Client: The target is a helix-turn-helix protein from Bradyrhizobium, and the chain I have may be only one domain of it. Proteins with this fold often bind DNA. The binder is an antibody Fv, numbered sequentially along each chain.
Target sequence: MKAKSKSRIDGYVGARIRQSRVALNLNQEQLAKALGISFQQIQNYEKGANGVSAVRLFDICKILNVSLASMFPQDRSESSPRALTHFPADNRTNAA
Starting design, VH and VL: VH: EVQLVESGGGVVQPGGSLRLSCAASGFTFSDFDMHWVRQAPGKGLEWVSVIKNDGGNKYYADSVKGRFSISRDDSKNSLYLQMNSLRTEDTALYYCAKDAPYYEDGEIYSGIEMDVWGQGTTVTVSS VL: QSVLTQPPSASGTPGQRVTISCSGSSSKIIIPLVNWYQQLPGTAPKLLIYSADKRASGVPDRFSGSKSGTSASLAISGLQSEDEADYYCAARYNGPGRVFGGGTKLTVL

Structure prediction before any mutation:
């Protein structure tokens, strides 16, 4: 794993995890128990201090009954021309 | 001593209404999420509703949604269940139950769920 | 009936170990947070186990819980005649909702 990260995406994902957990009236210890991981790992995810692996995030979303896509910033079309223009909204040519 | 005492049960006809009460004592009522659970004669337990300690978030089983309304009055240490449009299948012994709280980041969450129960109040819906 | 399935009955003789299963049929059930309740005849339910494997205060250590995959289990070792009761599992369902299993009537032979 990479060293601890404070990236904008890790912060966003952590905040979405917390928001989704609170909406279900779950405490951090309950979420940790549901995932079979430590209380400290949940705290670190929610603070954005640690990145969340794709497999772990999939399991979190399953527990919290939310879509995986909802954990990430939405990519907006031209009707939302904020500084999210690293990829042209009208011409999304991905090597996928 | 923690106590939960239900009241307000009775006999009513289909389509009628009843309001159940649960009087709480021995704990700081406003810190606790509260539940209603029912048990039809000779049947199992059926969860009915929960209200969060702040009174804002309320959730219901599909079988009662739209007909039942949970509420609380923290100044009277009381939990309520307003039951409207009653049906014969609502006939049951109605329990209230409390969670133990869990304190996190200045917020209060449900910790140990439904750890203490009352003795119930009987609702009979028959024509 | 319920998204939590329990056997309708179980039995054992004094001193035996009996297990009661609780199987979830929906991904909206949080199995690691399953609680177990004992209901003696004519009484309110009593919490035995919470969070799948933690004993409530005052519950004898011959009661234990476990979980695996989509199932939870209650085990009663050293079975006693006073253990004859109905047993229910309960879990979070569809977020903040709750659900009970159908219950298991335990007979001590």
């Amino acid at each position: 794993m990479k060293a601890k990260s404070k990236s904008r995406i890790d912060g966003y994902v952590g905040a979405r995890i917390r928001q989704s957990r609170v909406a279900l009236n779950l405490n951090q210890e309950q979420l940790a128990k549901a995932l079979g991981i430590s209380f400290q790992q949940i705290q670190n995810y929610e603070k954005g201090a640690n990145g969340v692996s794709a497999v772990r995030l999939f399991d979190i979303c399953k527990i919290l009954n939310v879509s995986l896509a909802s954990m990430f910033p939405q990519d907006r079309s031209e009707s939302s021309p904020r500084a999210l223009t690293h990829f042209p909204a009208d011409n999304r040519t991905n090597a996928a | 001593e923690v106590q939960l005492v239900e009241s307000g049960g009775g006999v009513v006809q289909p389509g009628g209404s009843l309001r159940l009460s649960c009087a709480a004592s021995g704990f700081t009522f406003s810190d606790f999420d509260m539940h209603w659970v029912r048990q039809a004669p000779g049947k199992g337990l059926e969860w009915v509703s929960v209200i969060k300690n702040d009174g804002g978030n309320k959730y219901y089983a599909d079988s009662v949604k739209g007909r039942f309304s949970i509420s609380r009055d923290d100044s009277k240490n009381s939990l309520y269940l307003q039951m409207n449009s009653l049906r014969t299948e609502d006939t049951a012994l109605y329990y209230c139950a409390k969670d133990a709280p869990y304190y996190e980041d200045g917020e209060i969450y449900s910790g140990i769920e439904m750890d203490v129960w009352g003795q119930g109040t009987t609702v009979t819906v028959s024509s | 009936q319920s998204v939590l399935t329990q056997p309708p009955s179980a039995s054992g003789t004094p001193g035996q170990r009996v297990t009661i299963s609780c199987s979830g049929s929906s991904s909206k059930i949080i199995i690691p947070l399953v609680n177990w309740y004992q209901q003696l005849p004519g009484t309110a339910p009593k919490l035995l186990i919470y969070s799948a494997d933690k004993r409530a205060s005052g519950v004898p250590d011959r009661f234990s819980g476990s979980k695996s995959g989509t199932s939870a289990s209650l085990a009663i070792s050293g079975l006693q005649s006073e253990d004859e009761a109905d047993y229910y599992c309960a879990a979070r369902y569809n977020g903040p909702g709750r659900v009970f299993g159908g219950g298991t009537k335990l007979t001590v032979l």
Where on the target does this design sit?

Consultant: On a patch running roughly from target Arg18 to Ala34. Helical residues supply positive charge (Arg18, Arg21, Lys33), and a loop of Asn25, Leu26 and Asn27 lies between them. In the starting model, acidic residues of VH CDR-H3 face the arginines, while VL sits nearer Lys33. All of this is computed: structures are predicted, mutants are ranked by how their modelled interfaces score, and nothing is measured.

Client: Take CDR-H3 of VH first, with leucine in place of Glu104. What does the glutamate do?

Consultant: It forms salt bridges with target Arg18 and Arg21 and hydrogen bonds with target Gln28, though it also lies near the like-charged target Glu46. With leucine, predicted affinity decreases sharply, and the starting design stays the running best. The model gives no trustworthy pose, so new contacts cannot be read. A likely reason is charge: leucine cannot pair with two arginines.

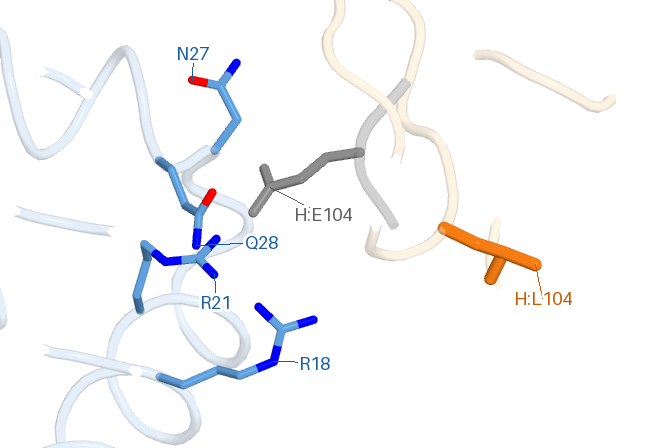
VH leucine in place of Glu104 (orange) over the old side chain (gray), with target Arg18, Arg21, Asn27 and Gln28 in blue. Only one of the repeated predictions is pictured each time, with dashes for its possible hydrogen bonds; a bond that most other predictions lack is treated as absent in the text.

Client: Next, asparagine in place of Tyr102, also in CDR-H3. That tyrosine lies against target Asn27 and Glu29.

Consultant: This mutant ranks worse, so the starting design is kept. Its binding arrangement is too uncertain to list contacts. Asparagine is smaller and lacks the aromatic ring, which probably costs packing surface.

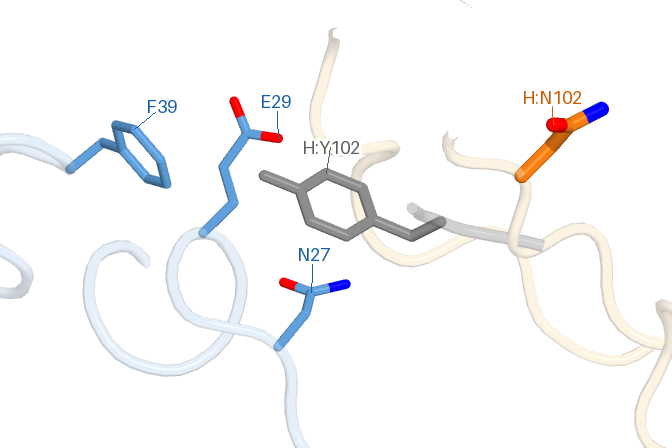
VH asparagine in place of Tyr102, shown with target Asn27, Glu29 and Phe39.

Client: Now VL, CDR-L2: aspartate in place of Lys54. Does the lysine touch anything?

Consultant: Nothing steadily, although its neighbor Asp53 pairs with target Lys33. The mutation is computed to be favorable, and this mutant becomes the running best. Asp54 forms a salt bridge with Lys33, as expected when a negative charge replaces a positive one near a lysine. The pose also shifts: VH Tyr59 now packs against target Arg92, and VL Ser51 gains contacts with target Gln30 and Lys33.

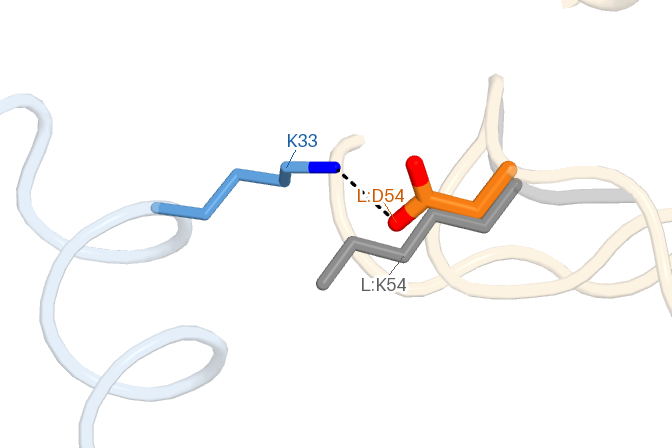
VL aspartate in place of Lys54, shown with target Lys33.

Client: On that new background, tyrosine in place of VH Ser110, in CDR-H3. What is the serine doing?

Consultant: It hydrogen-bonds to target Asn25 through both its backbone and its side chain. With tyrosine, predicted affinity falls by a large margin, and the mutation is not carried forward. No dependable pose emerges. Tyrosine is much bulkier than serine, so crowding is a plausible cause.

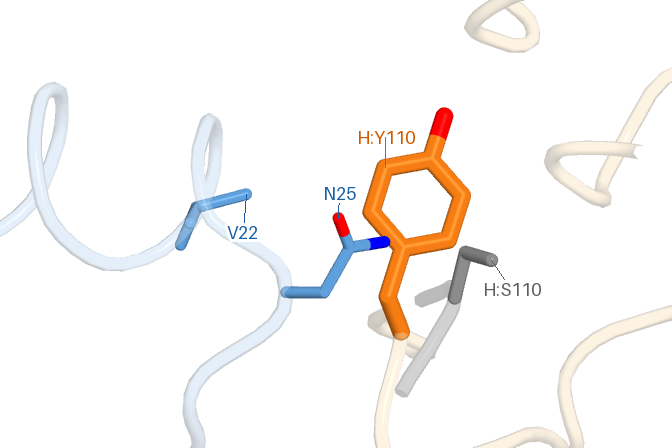
VH tyrosine in place of Ser110, shown with target Val22 and Asn25.

Client: One position earlier, valine in place of Tyr109. The tyrosine hydrogen-bonds to target Arg18 and packs against Val22.

Consultant: That is computed to be strongly unfavorable, and the running best stands. Val109 has no steady contact with the target. The pose moves, and a few contacts appear elsewhere, including VL Arg92 against target Leu26, but VH Lys52 and Tyr102 lose their hydrogen bonds to the target's backbone. Valine is smaller and its side chain cannot hydrogen-bond, which probably explains part of the loss.

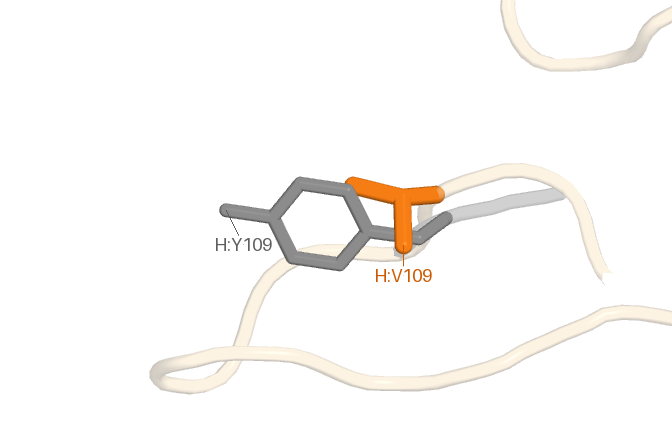
VH valine in place of Tyr109, with no target residue close enough to be drawn.

Client: In VL CDR-L3, what about tyrosine in place of Arg98?

Consultant: The arginine makes only slight contact with target Asn25. Even so, the mutant ranks far worse, and the running best is unchanged. The predicted pose is not reliable enough to show what Tyr98 does. Loss of the positive charge may matter, but so slight a contact does not account for so large a drop.

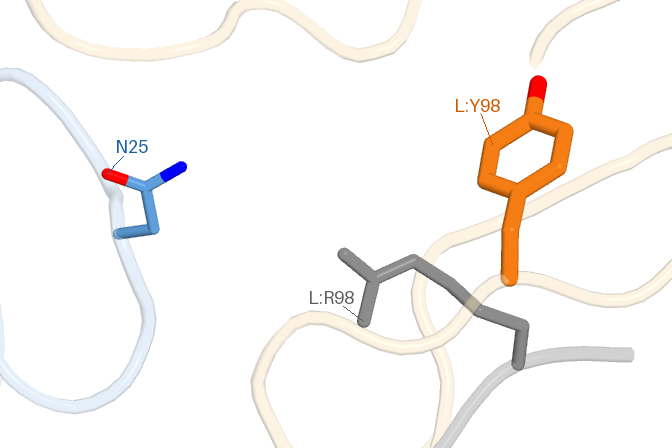
VL tyrosine in place of Arg98, shown with target Asn25.

Client: And lysine in place of that same Arg98, which keeps the charge?

Consultant: Predicted affinity decreases here too, though less severely than with tyrosine, and Arg98 is retained. Lys98 has no steady contact. The pose shifts, with VH Glu104 gaining a hydrogen bond to the backbone of target Gln28, while VH Lys52, Tyr59 and Tyr102 each lose a contact. Positive charge alone seems insufficient, but the contacts do not show what arginine adds.

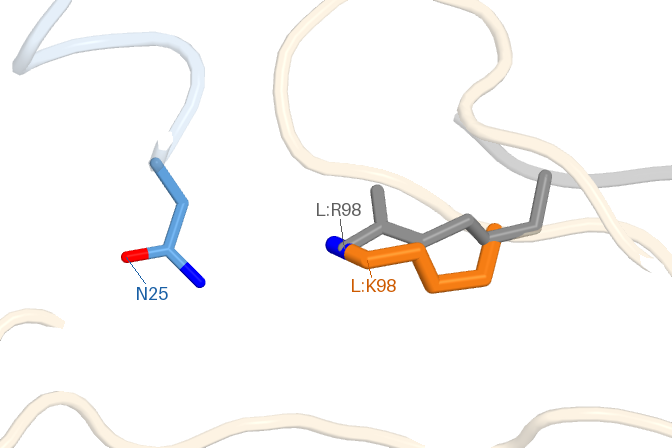
VL lysine in place of Arg98, shown with target Asn25.

Client: Back to VH Ser110, with its two kinds of hydrogen bond to target Asn25. What does glycine in its place do?

Consultant: It ranks worse, so serine stays. The backbone of Gly110 hydrogen-bonds to target Asn27 instead. VH Gly111 and VL Arg92 gain hydrogen bonds in the shifted pose, but VH Lys52 and Tyr102 lose theirs. Glycine has no side chain to replace serine's polar one, a likely part of the cost.

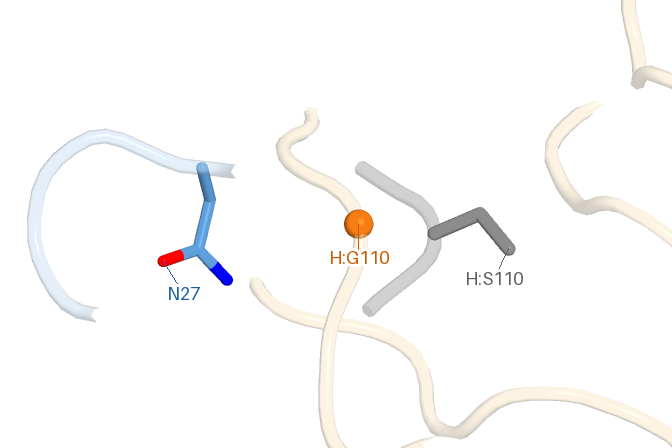
VH glycine in place of Ser110, shown with target Asn27.

Client: Tryptophan in place of VH Tyr102, then. In the running best, how does the tyrosine sit?

Consultant: It packs on target Leu26 and Asn27 and hydrogen-bonds to the backbone of Leu26. With tryptophan, predicted affinity increases, and this mutant becomes the running best, with VL Asp54 still in place. Trp102 packs on target Asn25, Leu26 and Asn27 and hydrogen-bonds to the backbone of Asn25. The larger aromatic surface probably helps, even though VH Lys52 loses its hydrogen bond to the backbone of target Ala23.

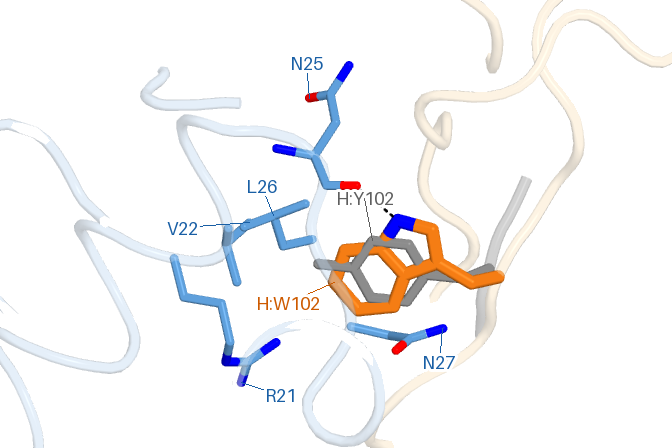
VH tryptophan in place of Tyr102, shown with target Arg21, Val22, Asn25, Leu26 and Asn27.

Client: With Trp102 in place, consider phenylalanine in place of VH Gly111, in CDR-H3.

Consultant: The glycine only grazes target Asn25. The mutation is computed to be highly unfavorable and is dropped. Phe111 does gain packing on target Glu29 and Gln30, but the whole pose is different. A bulky ring where there was no side chain probably forces that rearrangement.

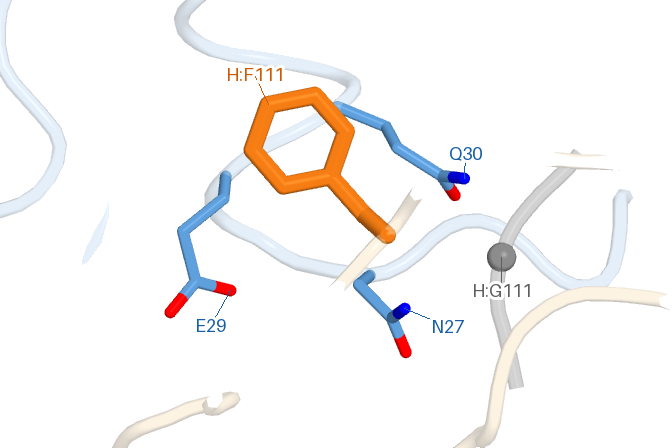
VH phenylalanine in place of Gly111, shown with target Asn27, Glu29 and Gln30.

Client: In VL CDR-L1, proline in place of Leu33. The leucine packs on target Leu26 and Gln30.

Consultant: This mutant ranks far worse, and Leu33 remains. Pro33 still packs on Gln30 but no longer on Leu26, and the pose shifts. Proline's smaller side chain offers less nonpolar surface, which may contribute.

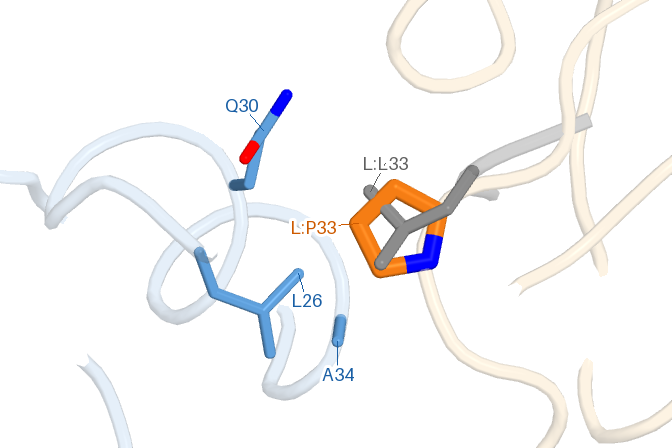
VL proline in place of Leu33, shown with target Leu26, Gln30 and Ala34.

Client: What happens with tyrosine in place of VH Ile112, near the end of CDR-H3?

Consultant: Ile112 packs on target Asn25 and Leu26. Replacing it lowers predicted affinity greatly, so isoleucine is kept. Tyr112 holds on to Leu26 but loses Asn25. The larger, more polar side chain probably suits this spot poorly.

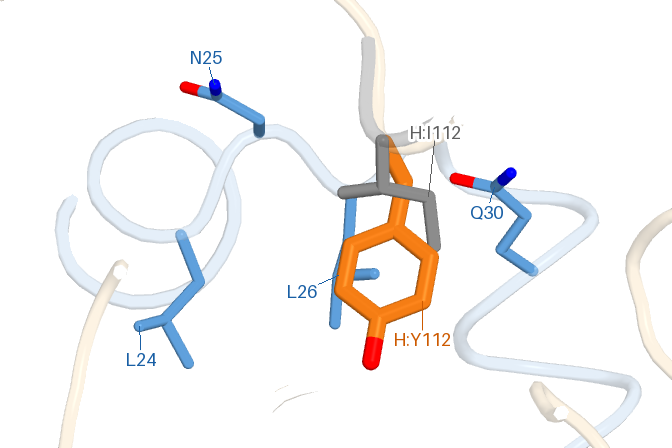
VH tyrosine in place of Ile112, shown with target Leu24, Asn25, Leu26 and Gln30.

Client: Valine in place of Ile112 is a much gentler mutation. Does the prediction treat it that way?

Consultant: Partly: it ranks worse, but not by the wide margin seen with tyrosine. The running best is unchanged. Val112 loses the packing on target Asn25 and Leu26 and makes only a faint contact with Gln30. VL Arg92 gains a hydrogen bond to the backbone of target Leu24, while VL Ser51 loses one to Gln30. Valine's shorter side chain probably covers less of the site.

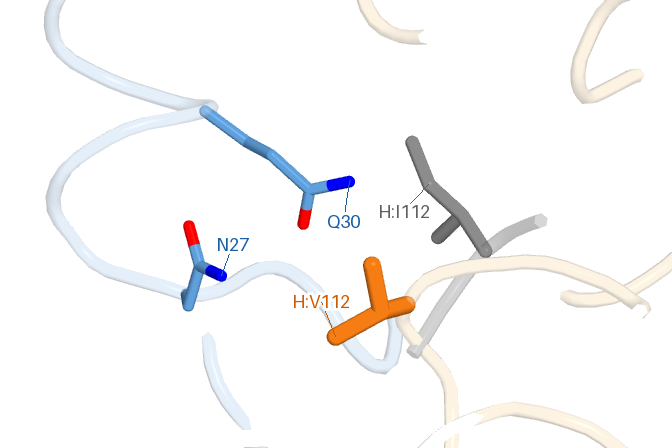
VH valine in place of Ile112, shown with target Asn27 and Gln30.

Client: Return to VH Gly111, which just reaches target Asn25. What about arginine there?

Consultant: Predicted affinity drops heavily, and glycine stays. Arg111 packs on target Glu29, Gln30 and Lys33, so it has more contact than glycine did. But it is bulky, and its charge sits close to that of Lys33, which likely repels it. In the shifted pose VH Glu104 also loses its salt bridge with target Arg21, and VH Trp102 its hydrogen bond to the backbone of Asn25.

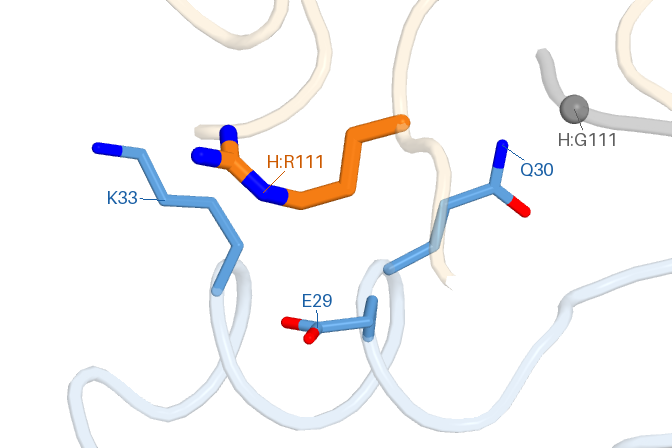
VH arginine in place of Gly111, shown with target Glu29, Gln30 and Lys33.

Client: In VL CDR-L2, asparagine in place of Ala52, between Ser51 and Asp53. Does the alanine contact the target?

Consultant: Not steadily. The mutant ranks better and becomes the running best, joining VL Asp54 and VH Trp102. Asn52 itself has no steady contact either. The gains are distant: VH Asn57 packs on target Ala89 and hydrogen-bonds to Asn91, and VH Lys58 pairs backbone to backbone with target Asp90. VL Pro32 and Leu33 each give up a contact. Nothing in the contacts explains how Asn52 brings this about.

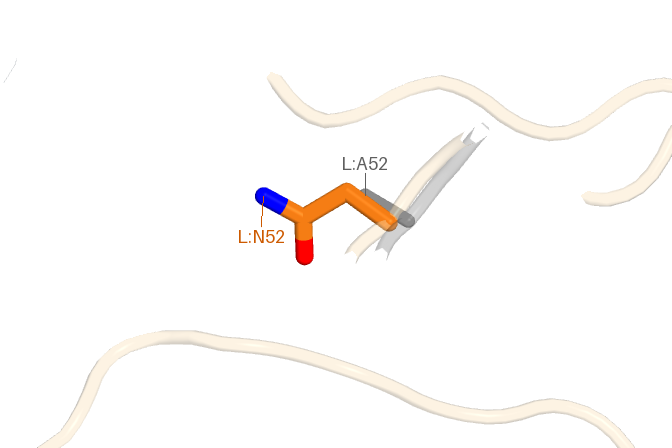
VL asparagine in place of Ala52, with no target residue close enough to be drawn.

Client: On this newer background, VL Leu33 packs on target Gln30 and Lys33. How does proline in its place fare now?

Consultant: It is again computed to be strongly unfavorable, and leucine is retained. This time the model offers no pose worth interpreting. The smaller side chain remains a reasonable explanation, not a proven one.

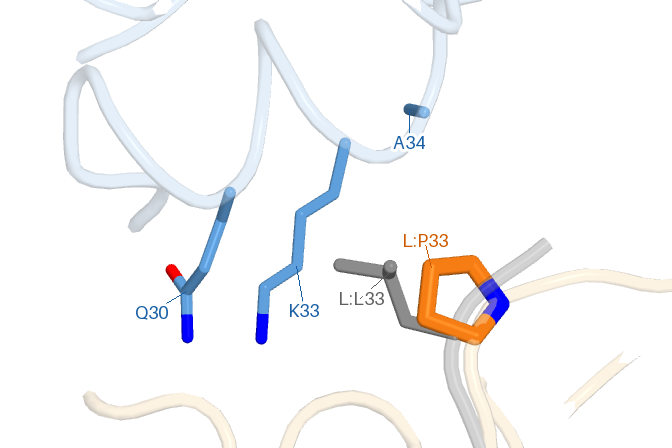
VL proline in place of Leu33 on the newer background, shown with target Gln30, Lys33 and Ala34.

Client: Then aspartate in place of VH Glu113, at the end of CDR-H3. Charge is preserved.

Consultant: Glu113 only skims target Gln30. Still, the mutant ranks worse, and the glutamate stays. Asp113 has no steady contact; its shorter side chain may fall short, though the original contact is too slight to explain much.

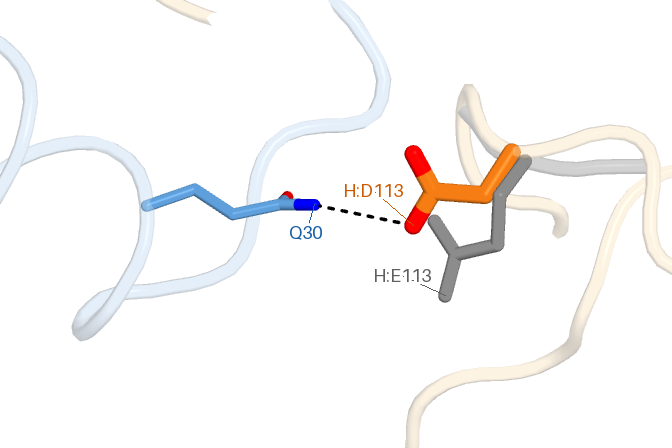
VH aspartate in place of Glu113, shown with target Gln30.

Client: And in VH CDR-H2, asparagine in place of Gly56, which lightly meets target Asn91?

Consultant: Predicted affinity is essentially unchanged, so the mutation is not carried forward. Asn56 lightly meets target Asn91 and Arg92, but neighboring VH Asn57 loses its hydrogen bond to Asn91. That trade may be why the result is level.

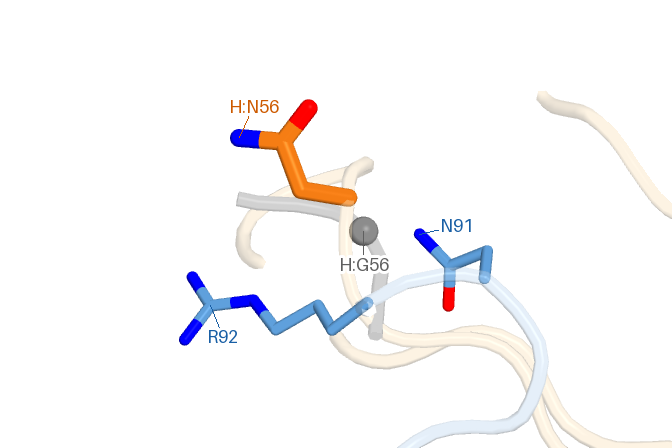
VH asparagine in place of Gly56, shown with target Asn91 and Arg92.

Client: Which design is best overall, then?

Consultant: The one carrying VL Asp54, VH Trp102 and VL Asn52. It ranks far better than the starting design, and its modelled interface is confident, though real binding remains unknown.
Final design, VH and VL: VH: EVQLVESGGGVVQPGGSLRLSCAASGFTFSDFDMHWVRQAPGKGLEWVSVIKNDGGNKYYADSVKGRFSISRDDSKNSLYLQMNSLRTEDTALYYCAKDAPWYEDGEIYSGIEMDVWGQGTTVTVSS VL: QSVLTQPPSASGTPGQRVTISCSGSSSKIIIPLVNWYQQLPGTAPKLLIYSNDDRASGVPDRFSGSKSGTSASLAISGLQSEDEADYYCAARYNGPGRVFGGGTKLTVL

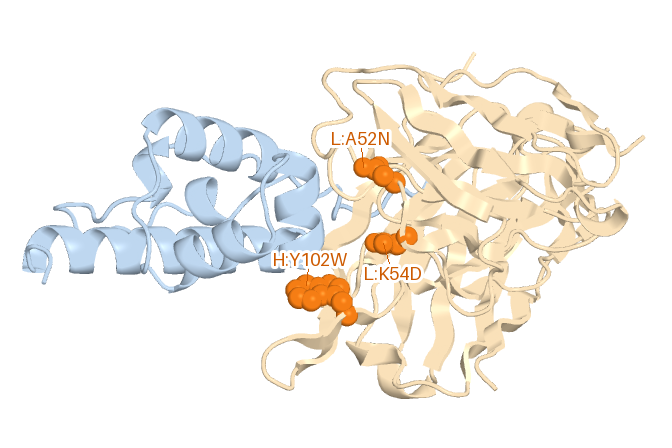
The whole final complex, target pale blue and binder pale orange, with the side chains that differ from the start as orange spheres.

Client: What does this target want from a binder?

Consultant: The predictions favor negative charge facing its basic residues. VH Glu104 pairs with target Arg18 and Arg21, and leucine there is heavily penalized. VL Asp54, beside Asp53, pairs with target Lys33.

Over the loop at target Asn25 to Asn27, they favor a large aromatic side chain at VH 102: tryptophan ranks above tyrosine, and asparagine below it. VH 109 favors tyrosine over valine, consistent with its contacts to target Arg18 and Val22.

The rest of CDR-H3 looks tightly fitted. Position 110 favors small, polar serine over both glycine and tyrosine. Position 111 favors glycine; phenylalanine and arginine gain contacts there yet rank far worse. Position 112 favors isoleucine over shorter valine or larger tyrosine. Position 113 favors glutamate over aspartate, for reasons less clear.

In VL, Leu33 outranks proline on both backgrounds tested, and Arg98 outranks lysine and tyrosine, though its contacts do not say why. Asn52 helps without steadily touching the target.

The final model also places VH CDR-H2 and nearby framework residues against target Phe87 to Asn94. There, only Gly56 is tested, with no net change, so that region's needs remain open. What the predictions disfavor most clearly is removing the acid at VH 104, putting bulk at VH 110 or 111, and trimming the side chains at VH 109 and 112.